An antibody against this site on FrlR, a DNA-binding transcriptional regulator from Streptomyces, faces a mixed chemical problem. Charged groups, which are costly to remove from water, lie beside hydrophobic side chains, on a surface built partly of strands and largely of loops.

Target sequence: MSDDDSFEVLYEYVRIADLVAADIASGRLPLGARLPGEQELADLHGVSVSTSRRVRRELVRRGLVRALPAKGTFVIRTSPVDPGHDEAPPPSP

Starting antibody Fv: VH: EVQLVQSGAEVKKPGSSVKVSCKASGYSINLIIIHWVRQAPGQGLEWIGEILPVIDDAKYNQKFKDRATLTVDKSTSTAYMELSSLRSEDTAVYYCARHDVFSNSKAFDVWGQGTLVTVSS VL: DIQMTQSPSSVSASVGDRVTITCKASQSIGIALAWYQQKPGKSPKLLIYKASTLQSGVPSRFSDSGSGTDFTLTISSLQPEDFATYFCQQRYSDTPTFGGGTKVEIK

Folding the sequences together gives this model.
């Protein structure tokens, strides 16, 4: 029961997004490949479906994948796009 | 050498359609994202849309969504932009441009030579 | 859409002059800005991307400063080949937009 444990849970989606990004960069997850679905990704990493959904949104924000309605989420780049897309919002008060 | 080579100039009547081609050479078309931009005489640049050949997906500027169609023929490494219901204000030079999937930027590093489309009675 | 406002619309300058061109975005775009050079009858050519990174083969006399909403392209010592029109472009949003252009003319 520590604030550190709660704090670490808050960043899980970033850590998993970094792991997926590394797979994309190495070619283990190649261009045009379909990402695992939200449930499968959740099972693979031992997280909730909600966290898995945040991972997908983060990968979209980085420009690495594109979600196509009813078809899935696909790898479209090997490197993240402009830092402006990756720029964190200012901290809330 | 990476190149984008476009089809020749066209003269069209109002209400007709035009289809401009853009042939990519020097690399696989699956490794780039093709954009279409136009420039009316004396005006700036206006983005029409993009196509991602690797997943065969296109996105459009809302202004052109109902009239523009972007396609790709991977076997000939050629992208196409079709604009329907032409009007005189569609008179412009139409460019294709690209960025590759390996860059950490979405800036357009290679441009076609441009295709003048003139719409007149 | 994010509006890109470029100024001035034109500038008359001599070889060797320092030329500055500004580009303002209607909202923050971080560093998702590119600059293009266009000569008459030619397609645009990429000069700078990510607000400060020179494209390969572009002379070091071209530079950019800024982030967020305000960006400046500088040509430190204008050369004869630099007389052209310059455009900024944002790639922050899903609909890229361009500035209106700045024509650099011989004085």

All structures and binding outcomes here are computed predictions, and none is an experimental measurement. Residues are numbered sequentially along each chain.

The first mutant carries light-chain G30F in CDR-L1, where the glycine only grazes target Gly84. Predicted affinity is lower than for the starting design, which remains the running best. No reliable pose emerges; the loop may need the small size or backbone freedom of glycine.

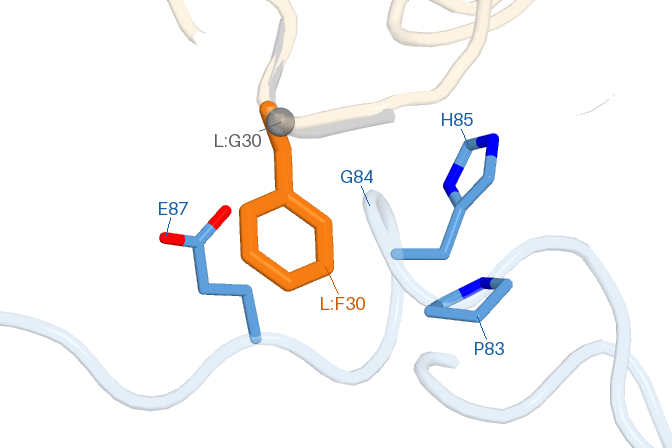
Light-chain G30F is overlaid on the earlier pose near target Pro83, Gly84 and His85, with the old residue gray, the new one orange and the target blue. The close-ups each come from a single predicted structure, whose polar contacts are dashed; the discussion ignores those that don't recur across predictions.

Heavy-chain F102Y adds a hydroxyl to a CDR-H3 residue that rests on target Thr78 and shares a backbone hydrogen bond with Ser79. The change lowers predicted affinity and is dropped. The complex is modelled without confidence, though one possibility is that a hydroxyl held on a rigid ring is awkward to accommodate.

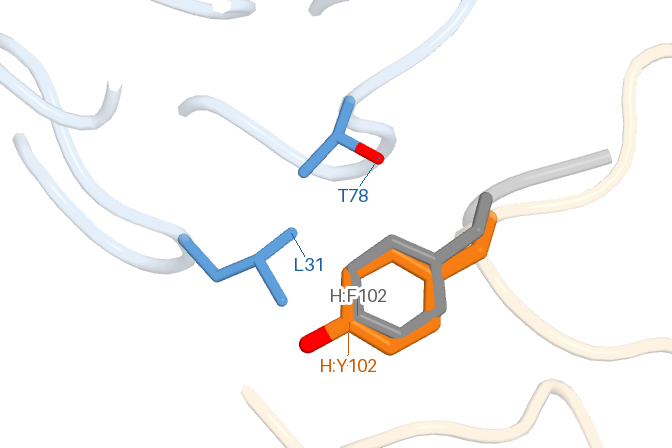
Heavy-chain F102Y is shown with target Leu31 and Thr78.

In CDR-L3, light-chain R91Y replaces an arginine in marginal contact with target His85. Predicted affinity is much higher, and this mutant becomes the running best. Tyr91 has no persistent contact with the target, while light-chain Lys50 and Tyr92 lose their packing against target Asp82 and Gly84, respectively. These contacts do not explain the gain; tyrosine may act indirectly by supporting the antibody's own loops.

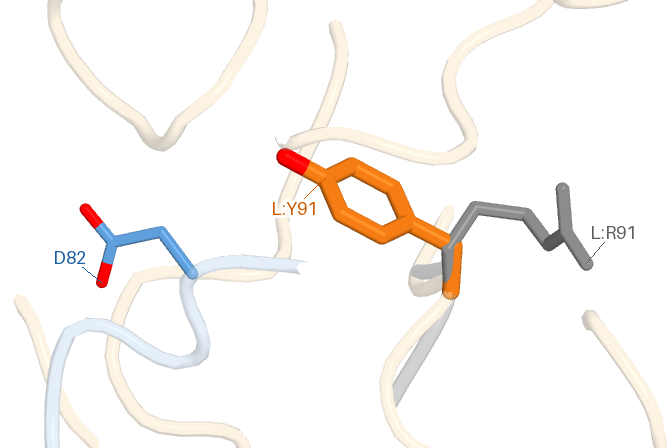
Light-chain R91Y is shown with target Asp82.

Heavy-chain Asp57, in CDR-H2, forms a salt bridge with target Arg66 and lies against Leu68. With D57I, predicted affinity is far lower than for the running best. The binding mode becomes uncertain. Isoleucine could in principle pack against leucine, but it offers arginine no countercharge, which is the likely cost.

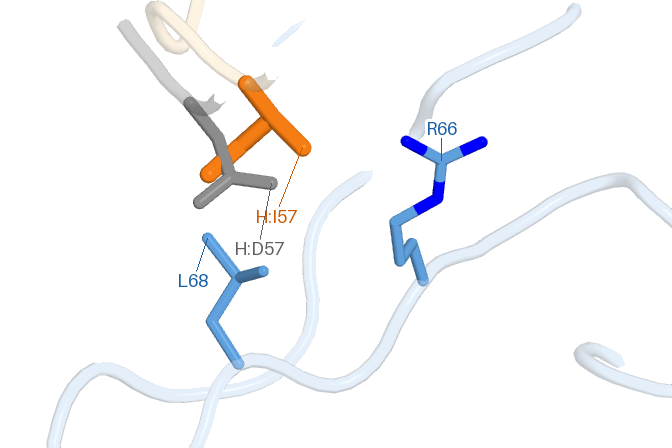
Heavy-chain D57I is shown with target Arg66 and Leu68.

Target Arg66 also pairs with heavy-chain Glu50 of CDR-H2, which E50Y turns into a neutral aromatic residue. Much lower predicted affinity follows, with no dependable pose. Loss of the salt bridge is a plausible cause, although the added bulk may contribute.

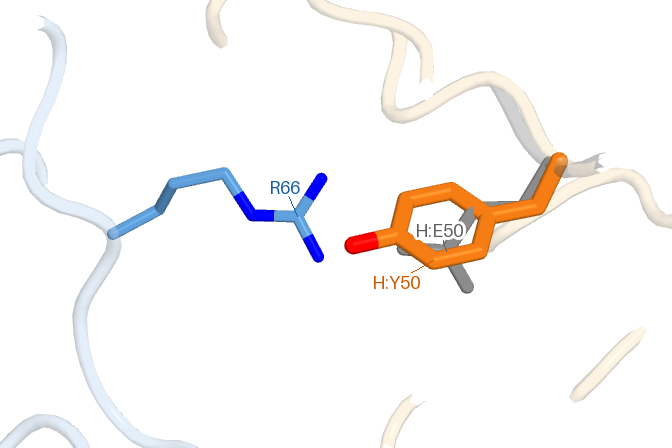
Heavy-chain E50Y is overlaid on the earlier pose beside target Arg66.

Heavy-chain V54I lengthens a CDR-H2 side chain that sits against target Leu31. Predicted affinity is essentially unchanged, so valine stays. Isoleucine meets the same leucine, suggesting that the extra carbon finds little more to bury.

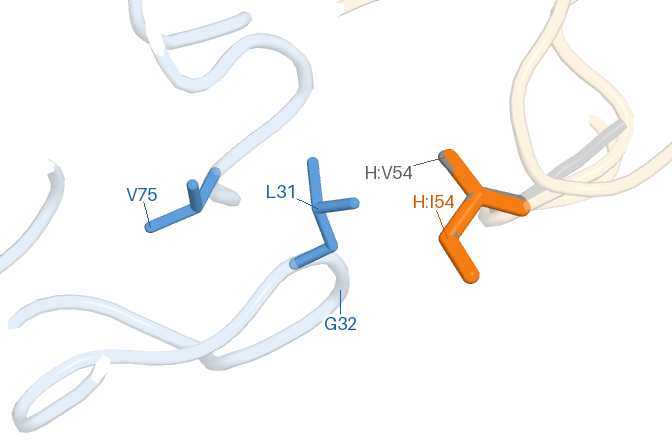
Heavy-chain V54I is shown with target Leu31, Gly32 and Val75.

Heavy-chain D57M puts flexible methionine in place of the aspartate that pairs with target Arg66 and touches Leu68. Predicted affinity falls sharply, and the antibody cannot be placed with confidence. Since an unbranched hydrophobic side chain fares as poorly as a branched one, the missing charge seems more important than shape.

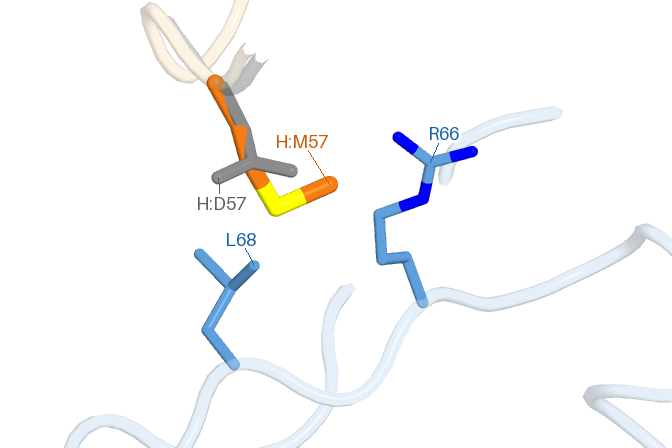
Heavy-chain D57M is overlaid on the earlier pose near target Arg66 and Leu68.

Heavy-chain E50S trades the glutamate partner of target Arg66 for a small polar residue. This mutant has far lower predicted affinity and no trustworthy pose. Crowding can hardly be blamed with serine, so the simplest reading of both changes at this position is that the carboxylate matters.

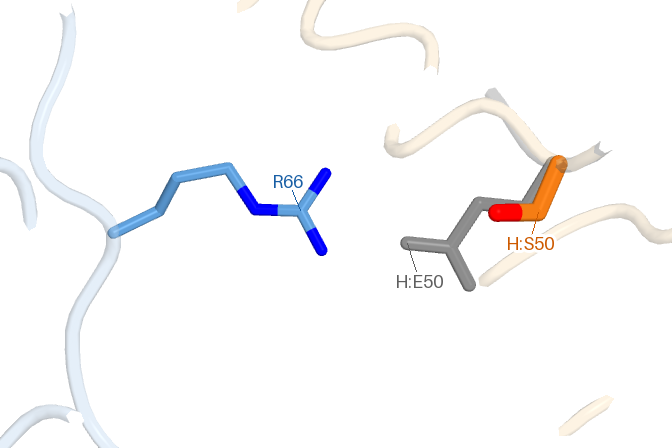
Heavy-chain E50S is overlaid on the earlier pose beside target Arg66.

In the running best, heavy-chain Ser105 of CDR-H3 only brushes target Arg77 and Val81. The change S105Y makes predicted affinity much lower. Its contacts cannot be assigned reliably, but a large ring may not fit here without displacing the loop.

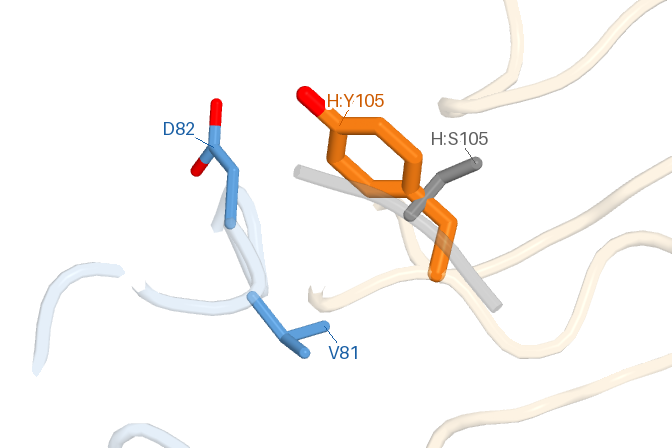
Heavy-chain S105Y is overlaid on the earlier pose near target Val81 and Asp82.

Heavy-chain D57G removes the side chain that engages target Arg66 and Leu68. Predicted affinity is far lower, and the pose is unresolved. Glycine may also loosen the backbone, but what it shares with isoleucine and methionine is an inability to form the salt bridge.

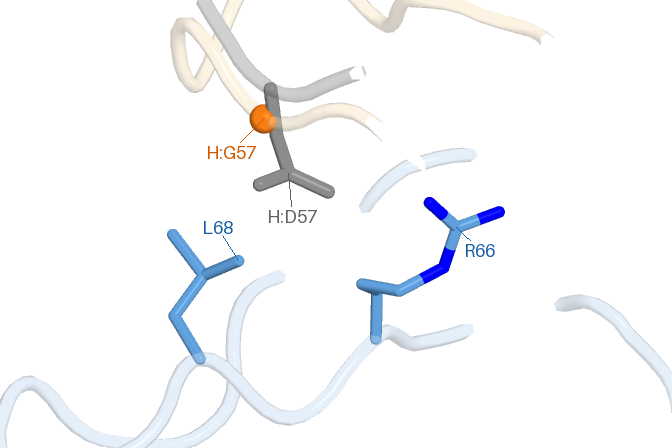
Heavy-chain D57G is shown with target Arg66 and Leu68.

Heavy-chain N104D introduces a negative charge in CDR-H3, where asparagine lies against target Asp82 and hydrogen-bonds to it, backbone to backbone. Predicted affinity holds about level, and the change is not kept. Aspartate preserves these interactions while bringing like charges close together. A main-chain bond needs no particular side chain, which may explain the tolerance.

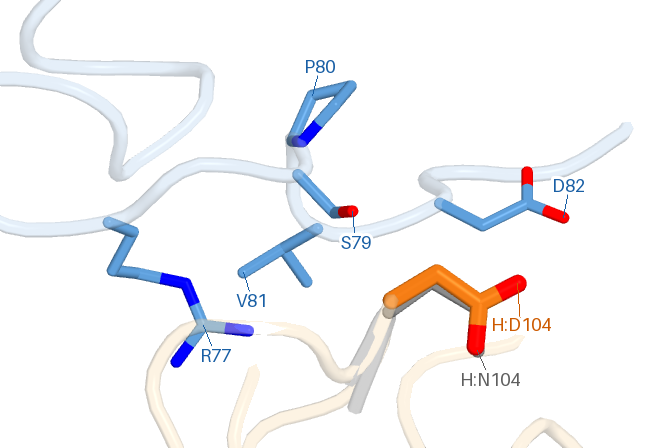
Heavy-chain N104D is shown with target Arg77 and Ser79 through Asp82.

Heavy-chain Ile55 of CDR-H2 nestles among target Arg66, Leu68, Phe74 and Ile76. Enlarging it through I55W gives much lower predicted affinity and no credible bound arrangement. The patch is largely hydrophobic, but tryptophan probably exceeds the space that isoleucine fills.

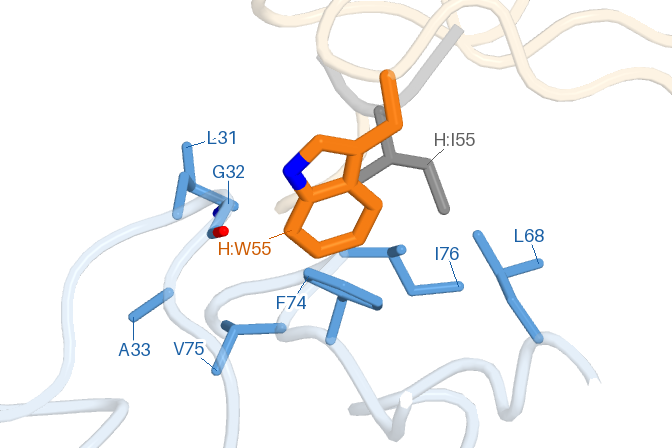
Heavy-chain I55W is overlaid on the earlier pose near target Leu68, Phe74 and Ile76.

Light-chain A32V adds branching to a CDR-L1 residue that has no lasting contact with the target. Predicted affinity drops steeply, and the pose becomes doubtful. Target contacts offer no explanation; valine might crowd neighbouring loops within the antibody.

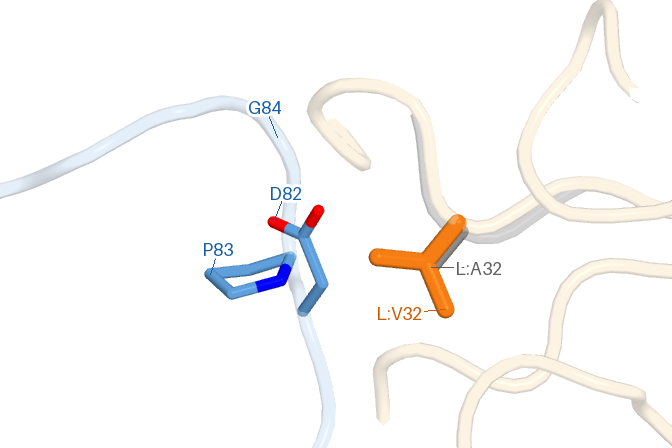
Light-chain A32V is overlaid on the earlier pose near target Asp82, Pro83 and Gly84.

Heavy-chain L52V shortens a CDR-H2 side chain that presses against target Arg66 and Ile76. Predicted affinity is higher, and the change joins light-chain R91Y in the running best. Val52 keeps the contact with Ile76 and gives up Arg66, while heavy-chain Val54 now reaches target Gly32. The smaller residue may let the loop settle more comfortably against the surface.

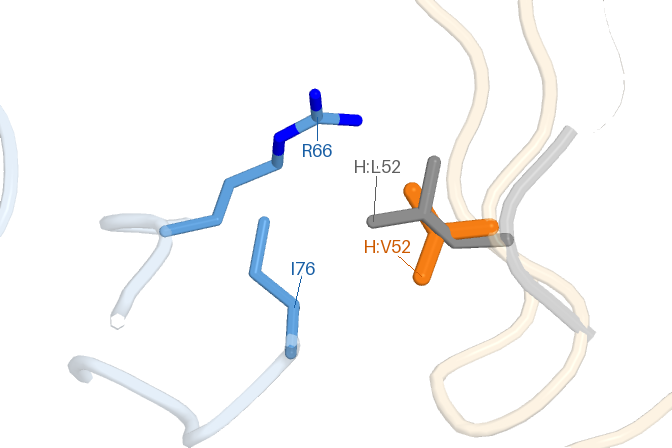
Heavy-chain L52V is shown with target Arg66 and Ile76.

In this running best, heavy-chain Ser105 has a backbone hydrogen bond with target Arg77. S105D leaves predicted affinity about the same, and serine is retained. The bond persists, and Arg77 gains a backbone hydrogen bond with heavy-chain Asp100 and packing from heavy-chain Val101, without evident net benefit. Tolerance of aspartate supports size as the difficulty with tyrosine.

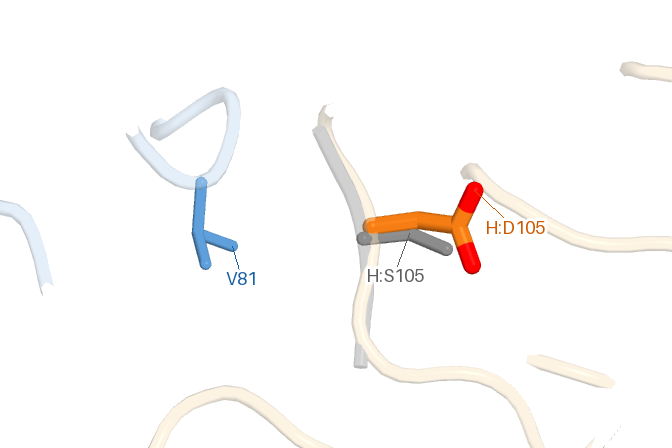
Heavy-chain S105D is shown with target Val81.

Heavy-chain F102R puts a flexible cation where phenylalanine leans on target Thr78 and has a backbone hydrogen bond with Ser79. The result is higher predicted affinity and a new running best. Arginine only skims those residues. Heavy-chain Val101 gains packing against target Arg77 but loses a backbone hydrogen bond to Thr78, and heavy-chain Ser105 loses its bond to Arg77. The contacts do not account for the improvement. Arginine may suit an exposed position better than either aromatic residue, or complement the target's overall negative charge.

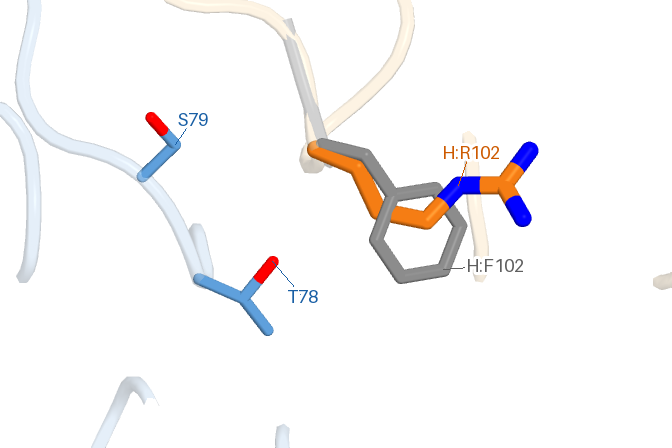
Heavy-chain F102R is shown with target Thr78 and Ser79.

Next along CDR-H3, heavy-chain S103R replaces a serine linked to target Arg77 by a backbone hydrogen bond. There is no appreciable shift in predicted affinity, and the running best stands. Arginine keeps the bond, so the side chain appears to matter little here.

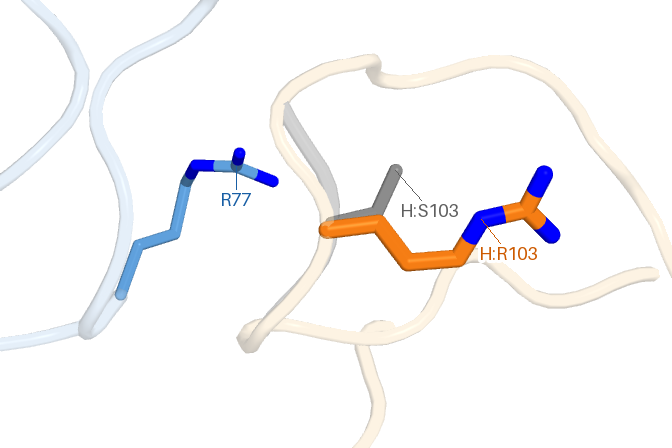
Heavy-chain S103R is shown with target Arg77.

Heavy-chain K106L removes the charge from a CDR-H3 residue lying against target Val81. Predicted affinity is comparable, and lysine stays. Leucine touches both Val81 and Arg77 of the target, and heavy-chain Ile33 also meets Arg77. The hydrocarbon portion of lysine probably supplies adequate packing already.

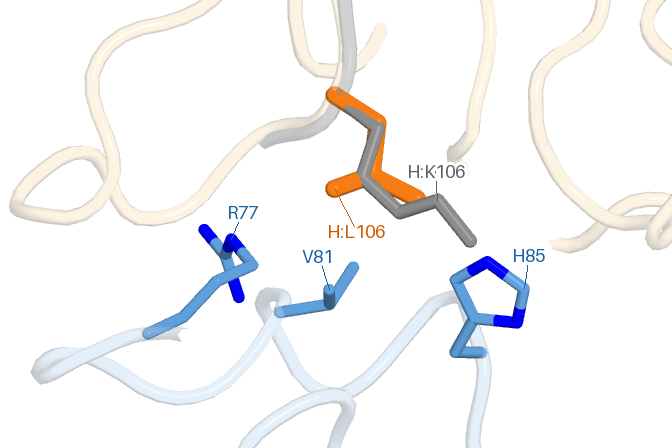
Heavy-chain K106L is shown with target Arg77, Val81 and His85.

The best design overall combines light-chain R91Y with heavy-chain L52V and F102R. Its predicted affinity is far higher than that of the start, and its interface is modelled with confidence.

Final antibody Fv: VH: EVQLVQSGAEVKKPGSSVKVSCKASGYSINLIIIHWVRQAPGQGLEWIGEIVPVIDDAKYNQKFKDRATLTVDKSTSTAYMELSSLRSEDTAVYYCARHDVRSNSKAFDVWGQGTLVTVSS VL: DIQMTQSPSSVSASVGDRVTITCKASQSIGIALAWYQQKPGKSPKLLIYKASTLQSGVPSRFSDSGSGTDFTLTISSLQPEDFATYFCQQYYSDTPTFGGGTKVEIK

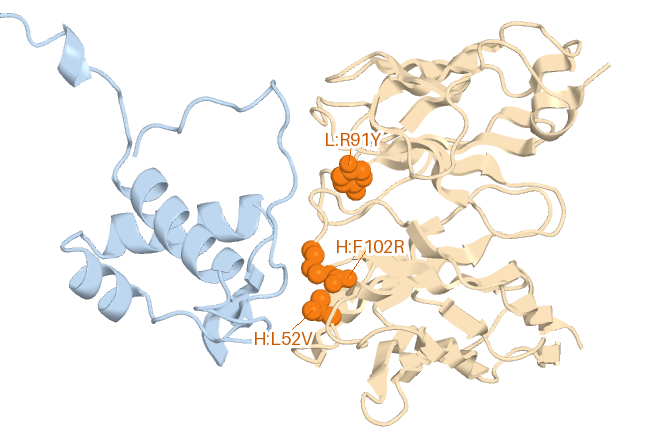
The final complex is shown with the target pale blue, the antibody pale orange and the side chains that differ from the start as orange spheres.

The predictions favor a binder that meets target Arg66 with carboxylates at heavy-chain positions 50 and 57. Beside them, they favor modestly sized aliphatic residues: heavy-chain Val52 on target Ile76, valine or isoleucine at heavy-chain 54 on target Leu31, and heavy-chain Ile55 against target Leu68, Phe74 and Ile76. CDR-H3 holds the target loop from Arg77 to Asp82 through hydrogen bonds at heavy-chain His99, Val101, Ser103 and Asn104, mostly involving backbone, and positions 103, 104 and 106 each tolerate a change of charge.

Arginine is preferred at heavy-chain 102 and tyrosine at light-chain 91, despite little or no direct contact. The changes to avoid are neutralizing either acidic partner of target Arg66, placing tyrosine at heavy-chain 102, introducing large rings at heavy-chain 55 or 105, and adding bulk at light-chain Gly30 or Ala32.